Target, a VapC-family toxin of a type II toxin-antitoxin system from Coriobacteriia (possibly one domain of it): MIYLDTSTCVGLLRGDISVSPATMHSIAPTELGIPVVVESELLIAATQSRDAERNTQIVRQFLLPFDKVPYDSSCCNLHCRIRLHLESVGAPTGTNIIVIAAMAMRHDATLLTCSPDLYRRIPGLKMVECGNDLEESLRLC
Starting binder, an 87-residue minibinder: PGPAEREAERLAELRYLRRKLRADKVNAVELAELAAELQRDRENAGGASEEDKEDLRFNMRAVKRIRSIRDAVEERTAERIAELEAQ

Folding the sequences together gives this model.
Amino acid sequence: MIYLDTSTCVGLLRGDISVSPATMHSIAPTELGIPVVVESELLIAATQSRDAERNTQIVRQFLLPFDKVPYDSSCCNLHCRIRLHLESVGAPTGTNIIVIAAMAMRHDATLLTCSPDLYRRIPGLKMVECGNDLEESLRLC
Amino acid sequence: PGPAEREAERLAELRYLRRKLRADKVNAVELAELAAELQRDRENAGGASEEDKEDLRFNMRAVKRIRSIRDAVEERTAERIAELEAQ
Repeated sequence: MIYLDTSTCVGLLRGDISVSPATMHSIAPTELGIPVVVESELLIAATQSRDAERNTQIVRQFLLPFDKVPYDSSCCNLHCRIRLHLESVGAPTGTNIIVIAAMAMRHDATLLTCSPDLYRRIPGLKMVECGNDLEESLRLC
Repeated sequence: PGPAEREAERLAELRYLRRKLRADKVNAVELAELAAELQRDRENAGGASEEDKEDLRFNMRAVKRIRSIRDAVEERTAERIAELEAQ
């Protein structure tokens, strides 16, 4: 199970990350997930853009082939542990980053991110940096 | 898990993937409609600002990229259904 964060989704949408049909065939349909908070972040960015209506349509169409992972109470203990740990080491971290990490850890997923520094202080998170080639990045998962 | 539980899991996965593939086909129509709308906007863009033209080029490239991803996911979903049906 691989989760895509907001930075990876933006990279795919902008074309900064190369993707091929062969790469998508190498992954079972249920092995790529998008945490629902990532959907929220993409929709916020689209709503704030100059062409908000068109960009919102594009975000919706981008998200359709991926499983959207809900945030529920099963993640709450991990959320609490991660936040308290980050506070104890003086590493202020945004709530959405902690939620994404808790969801990935709860489901034993590897997080694929273009922004690994955001998660570096979270112990036990399985994480791979997404480069400019999705196939190469997925091999590291 | 025992044989009955494996068969129940197989049938549940088949049900999910069949539903997903059906929804993907409907959503492909919506994506084609968006692509057609963007194409019409390009044909009518003679007086548009440079910013509007750049937004249009970006959106058309994004739709093409989304279509490529969607086609691959749909093909893989159909392949998985066939694998499960053969068991």

VapC toxins are generally RNA-cutting enzymes held in check by a partner antitoxin. The site on this one mixes greasy and charged patches. L12, L13, P21, M24, I58, F62, L64, P65 and F66 offer packing surface, while R14, R50 and R54 bring positive charge, and D51 and D67 negative charge. H25, Q57 and Q61 add polar spots.

The binder meets this site with two helices. On helix 1, Y16 reaches the target's T30 and D67, L31 and L34 lie over Q61 and Q57, and E37 and D41 pair with R54. On helix 2, D55 pairs with R50, I66 packs among L13, I58, Q61 and F62, and R76 sits by H25 and P29.

Everything here, structures and binding effects alike, is computed rather than measured, and could be wrong. Each step tries its change on the best design so far, the parent sequence.

## Step 1: A23→I

A23→I: a better binder, by prediction. Position 23 is on helix 1, and neither the old alanine nor the new isoleucine holds a steady contact with the target. Elsewhere, the binder's E51 gains a backbone H-bond to the target's R50 and A62 packs on I58, while E75 lets go of H25. These small shifts don't really explain the gain. The mutation is kept.

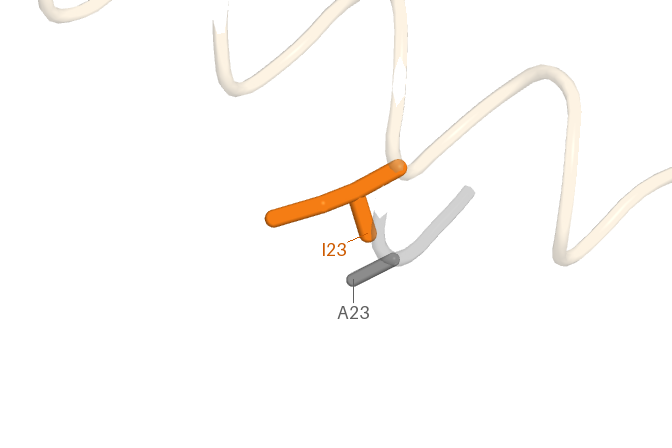
A23→I, with the old side chain in gray and the new one in orange; target residues are drawn in blue in these views, but none is close enough to appear here. Only one of the repeated predictions is pictured each time, with dashes for its possible hydrogen bonds; the discussion ignores those that don't recur across predictions.

## Step 2: A72→G

Let's talk about A72→G, on helix 2. It is predicted to help binding to the target. The parent's alanine packs on the target's M24; glycine, with no side chain, makes only slight contact with P21, M24 and H25. Nearby, the binder's S68 now packs on P21 and I69 on M24, though I69 leaves L12 and D52 loses its salt bridge with R50. Perhaps the smaller residue lets its neighbors settle closer. G72 joins the parent sequence.

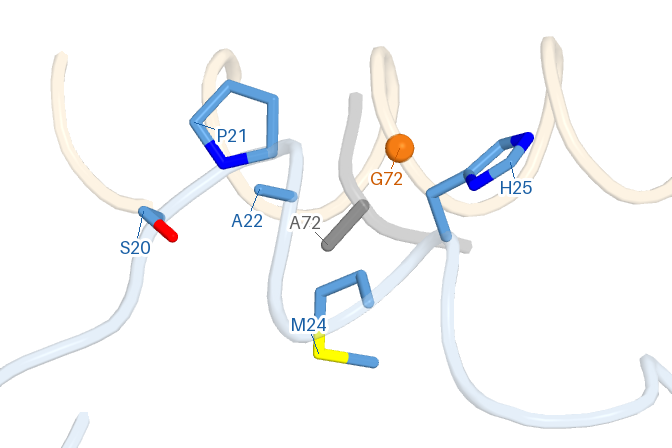
A72→G beside the target's P21, M24 and H25.

## Step 3: Q87→M

Per the model, binding after Q87→M, relative to the parent sequence, moves neither up nor down to any real degree. This is the binder's last residue, in a loop, and it touches nothing steady on the target as glutamine or as methionine. The one contact lost is E79 packing on H25. With no partner at position 87, a greasier side chain probably has little to act on. The parent stays as it was.

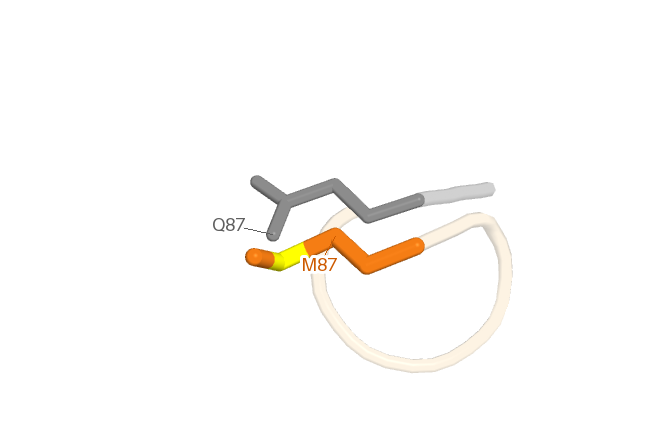
Q87→M, with no target residue close enough to be drawn.

## Step 4: E37→R

When E37→R is introduced, the predicted complex with the target is essentially no different. The parent's glutamate, on helix 1, packs on the target's R54 and forms a salt bridge with it. Arginine puts like charge there instead, which ought to hurt. One possible cushion is the binder's D41, which also pairs with R54. The mutation is not carried forward.

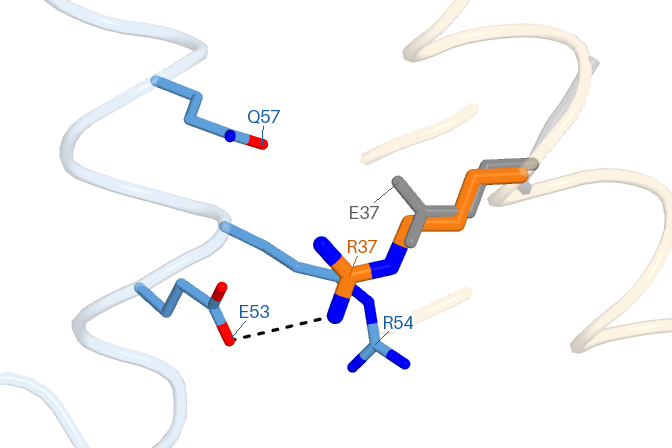
E37→R near the target's E53, R54 and Q57.

## Step 5: L34→S

Now, when it comes to L34→S, predicted binding to the target stays about where it was. On helix 1, leucine packs on the target's Q57, while serine makes an H-bond to Q61 instead. The binder's V63 also picks up packing on I58, but E30 and R70 lose their H-bonds to Q61, and E37 no longer packs on R54. The gains and losses may roughly cancel. L34 remains.

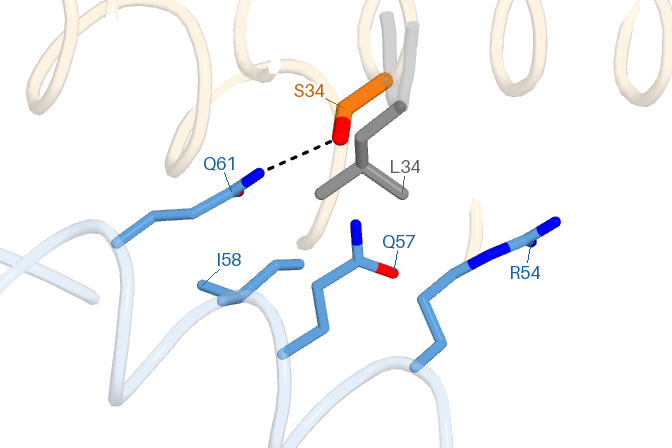
L34→S near the target's R54, Q57, I58 and Q61.

## Step 6: L31→Q + L34→Q + N59→V + R76→T

According to the prediction, the L31→Q + L34→Q + N59→V + R76→T variant binds the target far worse than the parent sequence. In the parent, L31 packs on the target's Q61 and L34 on Q57. N59 H-bonds to D51 and packs on I58, and the long R76 lies along H25, I27, A28 and P29. The variant's placement on the target is too uncertain to read new contacts from. Trading two leucines for polar side chains and shortening R76 could plausibly cost packing, but the four changes come together and none can be singled out. All four are dropped.

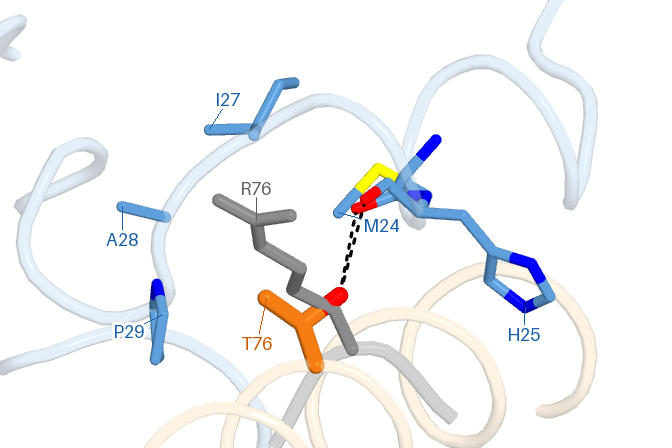
R76→T, one of the four mutations, near the target's M24, H25, I27, A28 and P29.

## Step 7: D55→E

D55→E: no real change in binding, by prediction. Both acids, on helix 2, form a salt bridge with the target's R50, and both sit near the like charge of D51. The binder's E51 and D52 also gain salt bridges with R50, and L34 packs on R54. Keeping the same charge probably keeps the main interaction, and the extras bring no visible benefit. D55 stays.

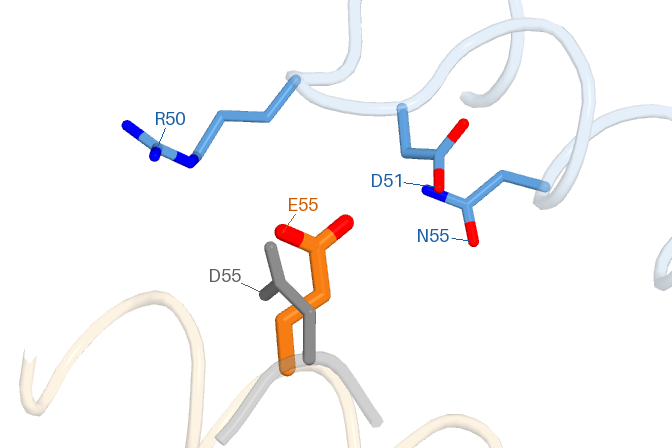
D55→E near the target's R50, D51 and N55.

## Step 8: S68→L

Let's talk about S68→L, on helix 2. It is predicted to hurt binding to the target badly. The parent's small serine packs on the target's P21. With leucine the whole binder shifts, and residue 68 has no steady contact at all. On helix 1, E30 loses its H-bond to Q61 and E37 loses both its packing on R54 and its salt bridge with it. The likely reason is bulk: leucine may simply be too large for this spot. S68 stays.

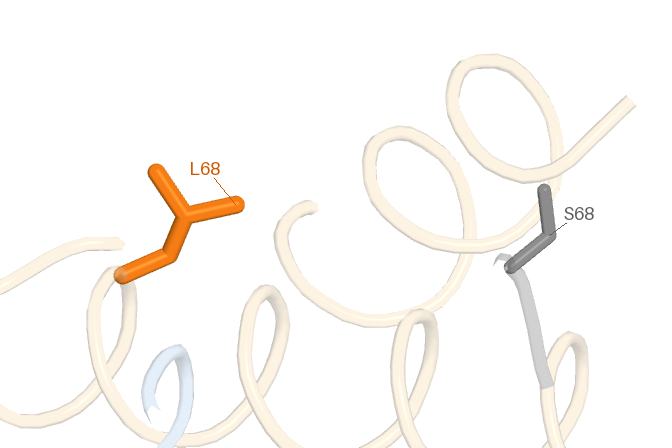
S68→L, with the old binder laid onto the new pose and no target residue close enough to be drawn.

## Step 9: G72→S

Per the model, binding after G72→S, relative to the parent sequence, moves downward. Serine gains an H-bond to the backbone of the target's P21 and packs on M24, which looks good locally. But the binder's S68 loses P21, and I69 loses M24 and F62. That lost packing may outweigh the new polar contact. G72 is retained.

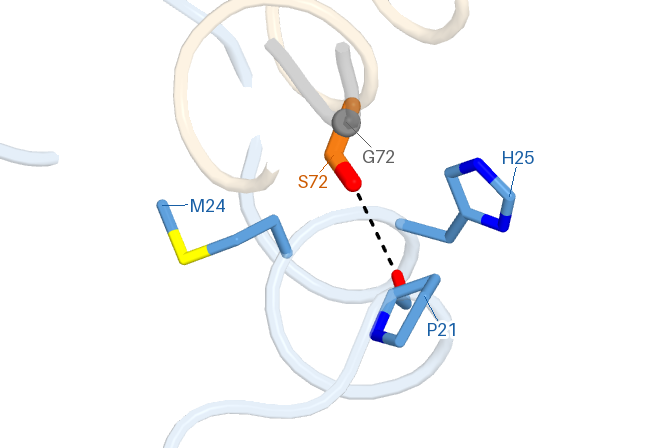
G72→S beside the target's P21, M24 and H25.

## Step 10: N27→Q + N59→Q + A62→M + R70→V

When N27→Q + N59→Q + A62→M + R70→V is introduced, the predicted complex with the target is tighter. On helix 1, Q27 keeps N27's packing on the target's L64 and adds H-bonds to Q61's side chain and backbone. On helix 2, Q59 keeps the H-bond to D51 and the packing on I58, and adds an H-bond to N55 and packing on R54. M62 reaches L13 as well as I58. V70 gives up an H-bond to Q61 and only grazes P65. Elsewhere, I23 now packs on L64, K20 on P29 and V63 on I58. Longer side chains at 27, 59 and 62 may account for the wider contact, but the four changes aren't tested apart. All four are carried forward.

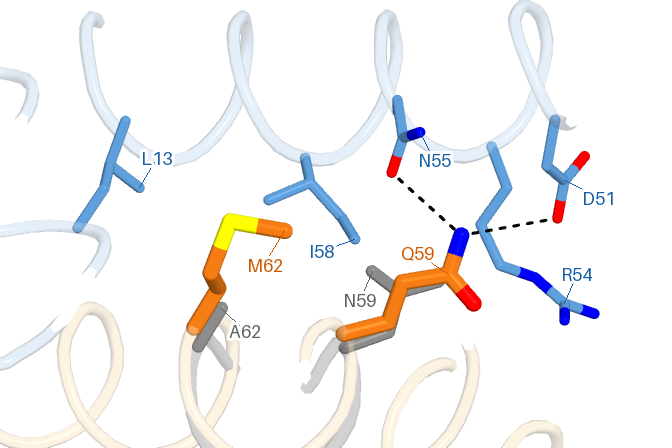
N59→Q and A62→M, two of the four mutations, near the target's L13, D51, R54, N55 and I58.

## Step 11: E51→Q

Now, when it comes to E51→Q, predicted binding to the target stays about where it was. At the start of helix 2, glutamate packs on the target's R50 and forms a salt bridge with it. Glutamine, being neutral, keeps the packing but not the salt bridge. The binder's D55 also pairs with R50, which may soften the loss. E51 stays.

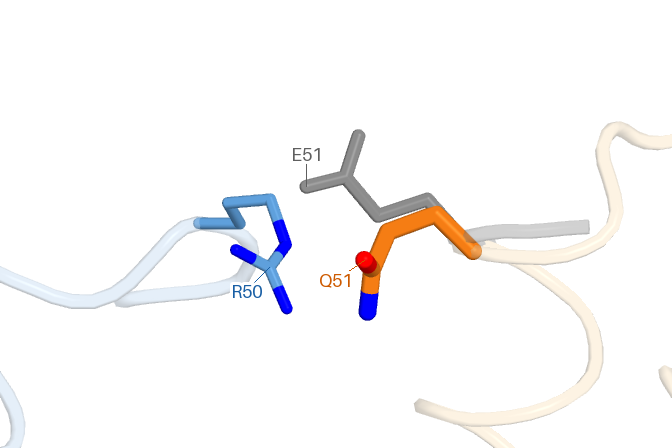
E51→Q against the target's R50.

## Step 12: E75→D

According to the prediction, the E75→D variant binds the target no differently, or nearly so, from the parent sequence. Either acid, on helix 2, packs on the target's H25. Aspartate is shorter but carries the same charge, which fits with so little changing. E75 stays.

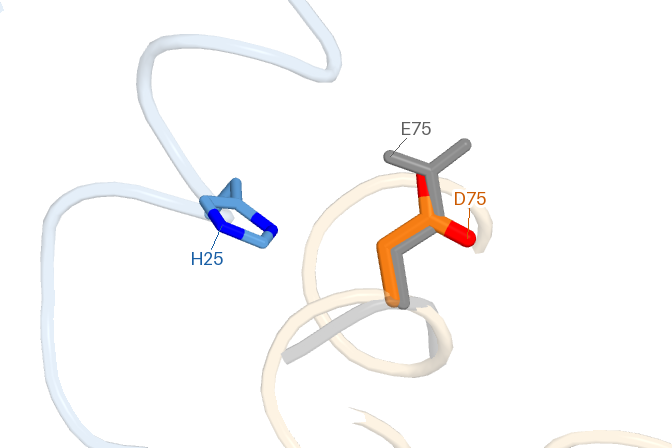
E75→D against the target's H25.

## Step 13: F58→R

F58→R: no real change in binding, by prediction. The parent's phenylalanine, on helix 2, packs on the target's R14. Arginine loses that contact and brings its positive charge close to R50. On paper that is a poor trade, so the F58 contact may contribute little to begin with. F58 stays.

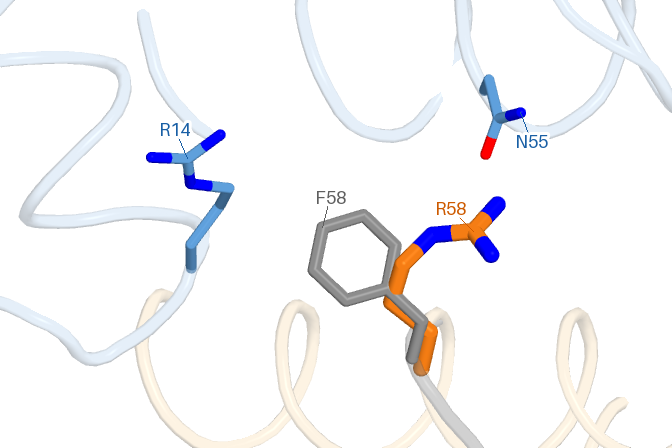
F58→R near the target's R14 and N55.

## Step 14: I66→V

Let's talk about I66→V, on helix 2. It isn't predicted to change binding to the target noticeably. Isoleucine packs on the target's L13, I58, Q61 and F62; the slightly smaller valine keeps only Q61 and F62. The binder's R76 gains H-bonds to the backbone of H25 and I27, while Y16 loses its packing on T30, I23 loses L64 and R65 loses its H-bond to the backbone of L12. Valine is still greasy, which may be enough here. I66 stays.

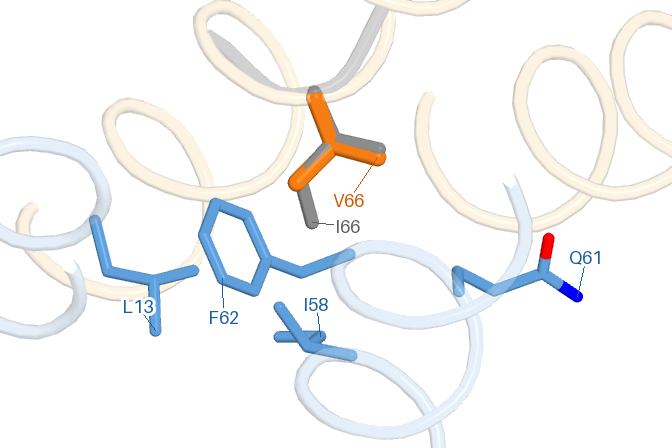
I66→V among the target's L13, I58, Q61 and F62.

## Step 15: D24→L

Per the model, binding after D24→L, relative to the parent sequence, moves upward. On helix 1, aspartate has no steady contact with the target, whereas leucine packs on P65. The binder's K20 also gains a salt bridge with the target's D67, while R65 loses its H-bond to the backbone of L12. A greasy side chain is a natural match for a proline, and that may be what helps. L24 joins the parent sequence.

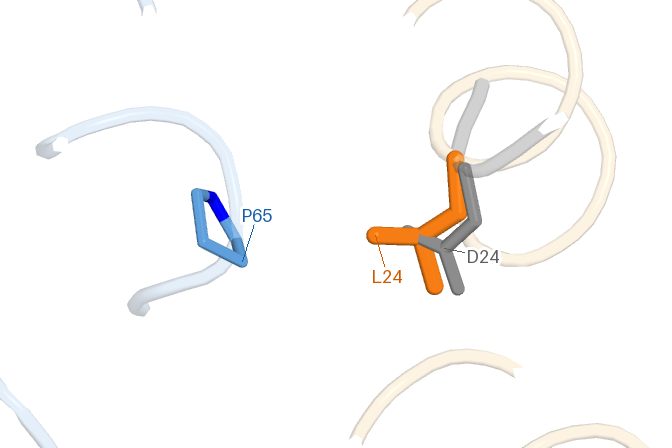
D24→L against the target's P65.

## Step 16: D55→R

When D55→R is introduced, the predicted complex with the target is essentially no different. The parent's aspartate pairs with the target's R50. Arginine switches partners, packing on D51 and forming a salt bridge with it, though it also sits near the like charge of R54. One salt bridge replaces another, which may be why little changes. D55 stays.

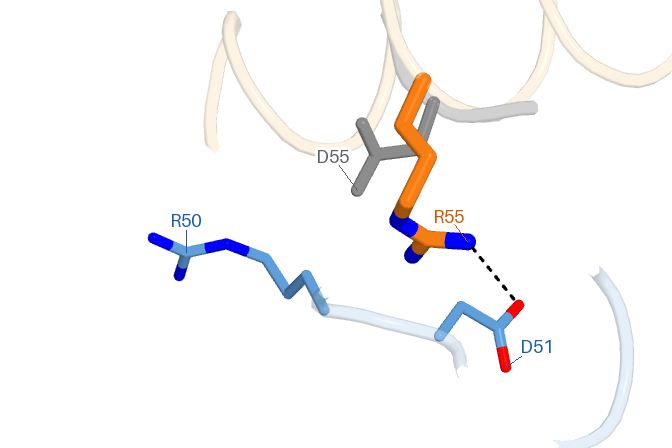
D55→R between the target's R50 and D51.

## Step 17: L17→V + E37→N + V63→F + R76→Q

Now, when it comes to L17→V + E37→N + V63→F + R76→Q, predicted binding to the target gets far worse. In the parent, L17 packs on the target's P29, E37 pairs with R54, V63 packs on I58, and R76 runs along H25, I27, A28 and P29. The variant has no reliable placement on the target, so its new contacts can't be read. Losing charge at 37 and 76 and changing size at 17 and 63 could all matter, but nothing here separates them. The parent sequence is unchanged.

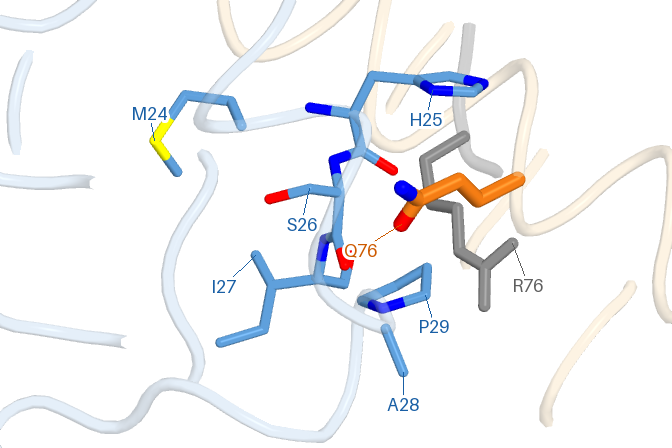
R76→Q, one of the four mutations, laid onto the earlier design's pose near the target's M24, H25, S26, I27, A28 and P29.

## Step 18: D55→V

According to the prediction, the D55→V variant binds the target about as well as the parent sequence, no better and no worse. Valine can't form the salt bridge with the target's R50 and only brushes R50 and D51. The binder's L34 gains packing on R54. With E51 still available to pair with R50, the loss at 55 may be covered. D55 stays.

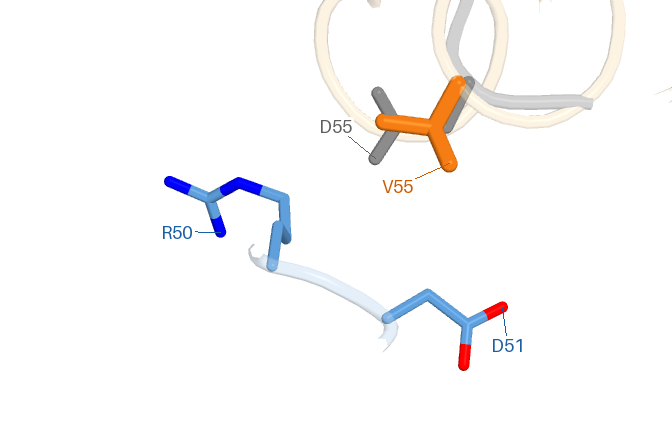
D55→V near the target's R50 and D51.

## What this target wants from a binder

The best design is the one reached at step 15. It carries A23→I, D24→L, N27→Q, N59→Q, A62→M, R70→V and A72→G, and is predicted to bind far better than the start.

Final binder: PGPAEREAERLAELRYLRRKLRILKVQAVELAELAAELQRDRENAGGASEEDKEDLRFQMRMVKRIRSIVDGVEERTAERIAELEAQ

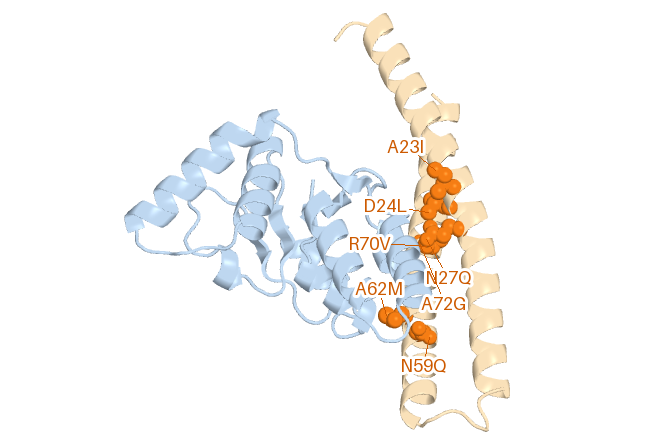
The whole final complex, target in pale blue and binder in pale orange, with the side chains that differ from the start shown as orange spheres.

On helix 1, the predictions favor greasy side chains at 23 and 24. L24 has the clearer rationale, since it meets the target's P65; I23 touches L64 only in later designs. Q27 reaches Q61 and L64, and on helix 2 Q59 reaches D51, N55, R54 and I58 while M62 covers L13 and I58. Those three arrive together with V70, so their separate worth is unknown.

Where helix 2 passes P21 and M24, small is favored. Glycine beats both alanine and serine at 72, even though serine makes an extra H-bond, and leucine at 68 is strongly disfavored. A new contact isn't worth much if the neighbors lose theirs.

The charged edge is more forgiving than it looks. Acids at 37, 51 and 55 suit the target's R50 and R54, yet single swaps at each leave predicted binding about the same, perhaps because neighboring acids share the work. Position 55 accepts glutamate, arginine and valine alike. Single changes at 34, 58, 66 and 75 are also tolerated, so a visible contact isn't proof of a critical one.

The main things to avoid are bulk at 68, side chains regrown at 72, and changing several contact residues at once. Both combinations that fail badly replace R76, which lies along H25 to P29. That makes keeping this arginine a sensible precaution, though it is never tested alone.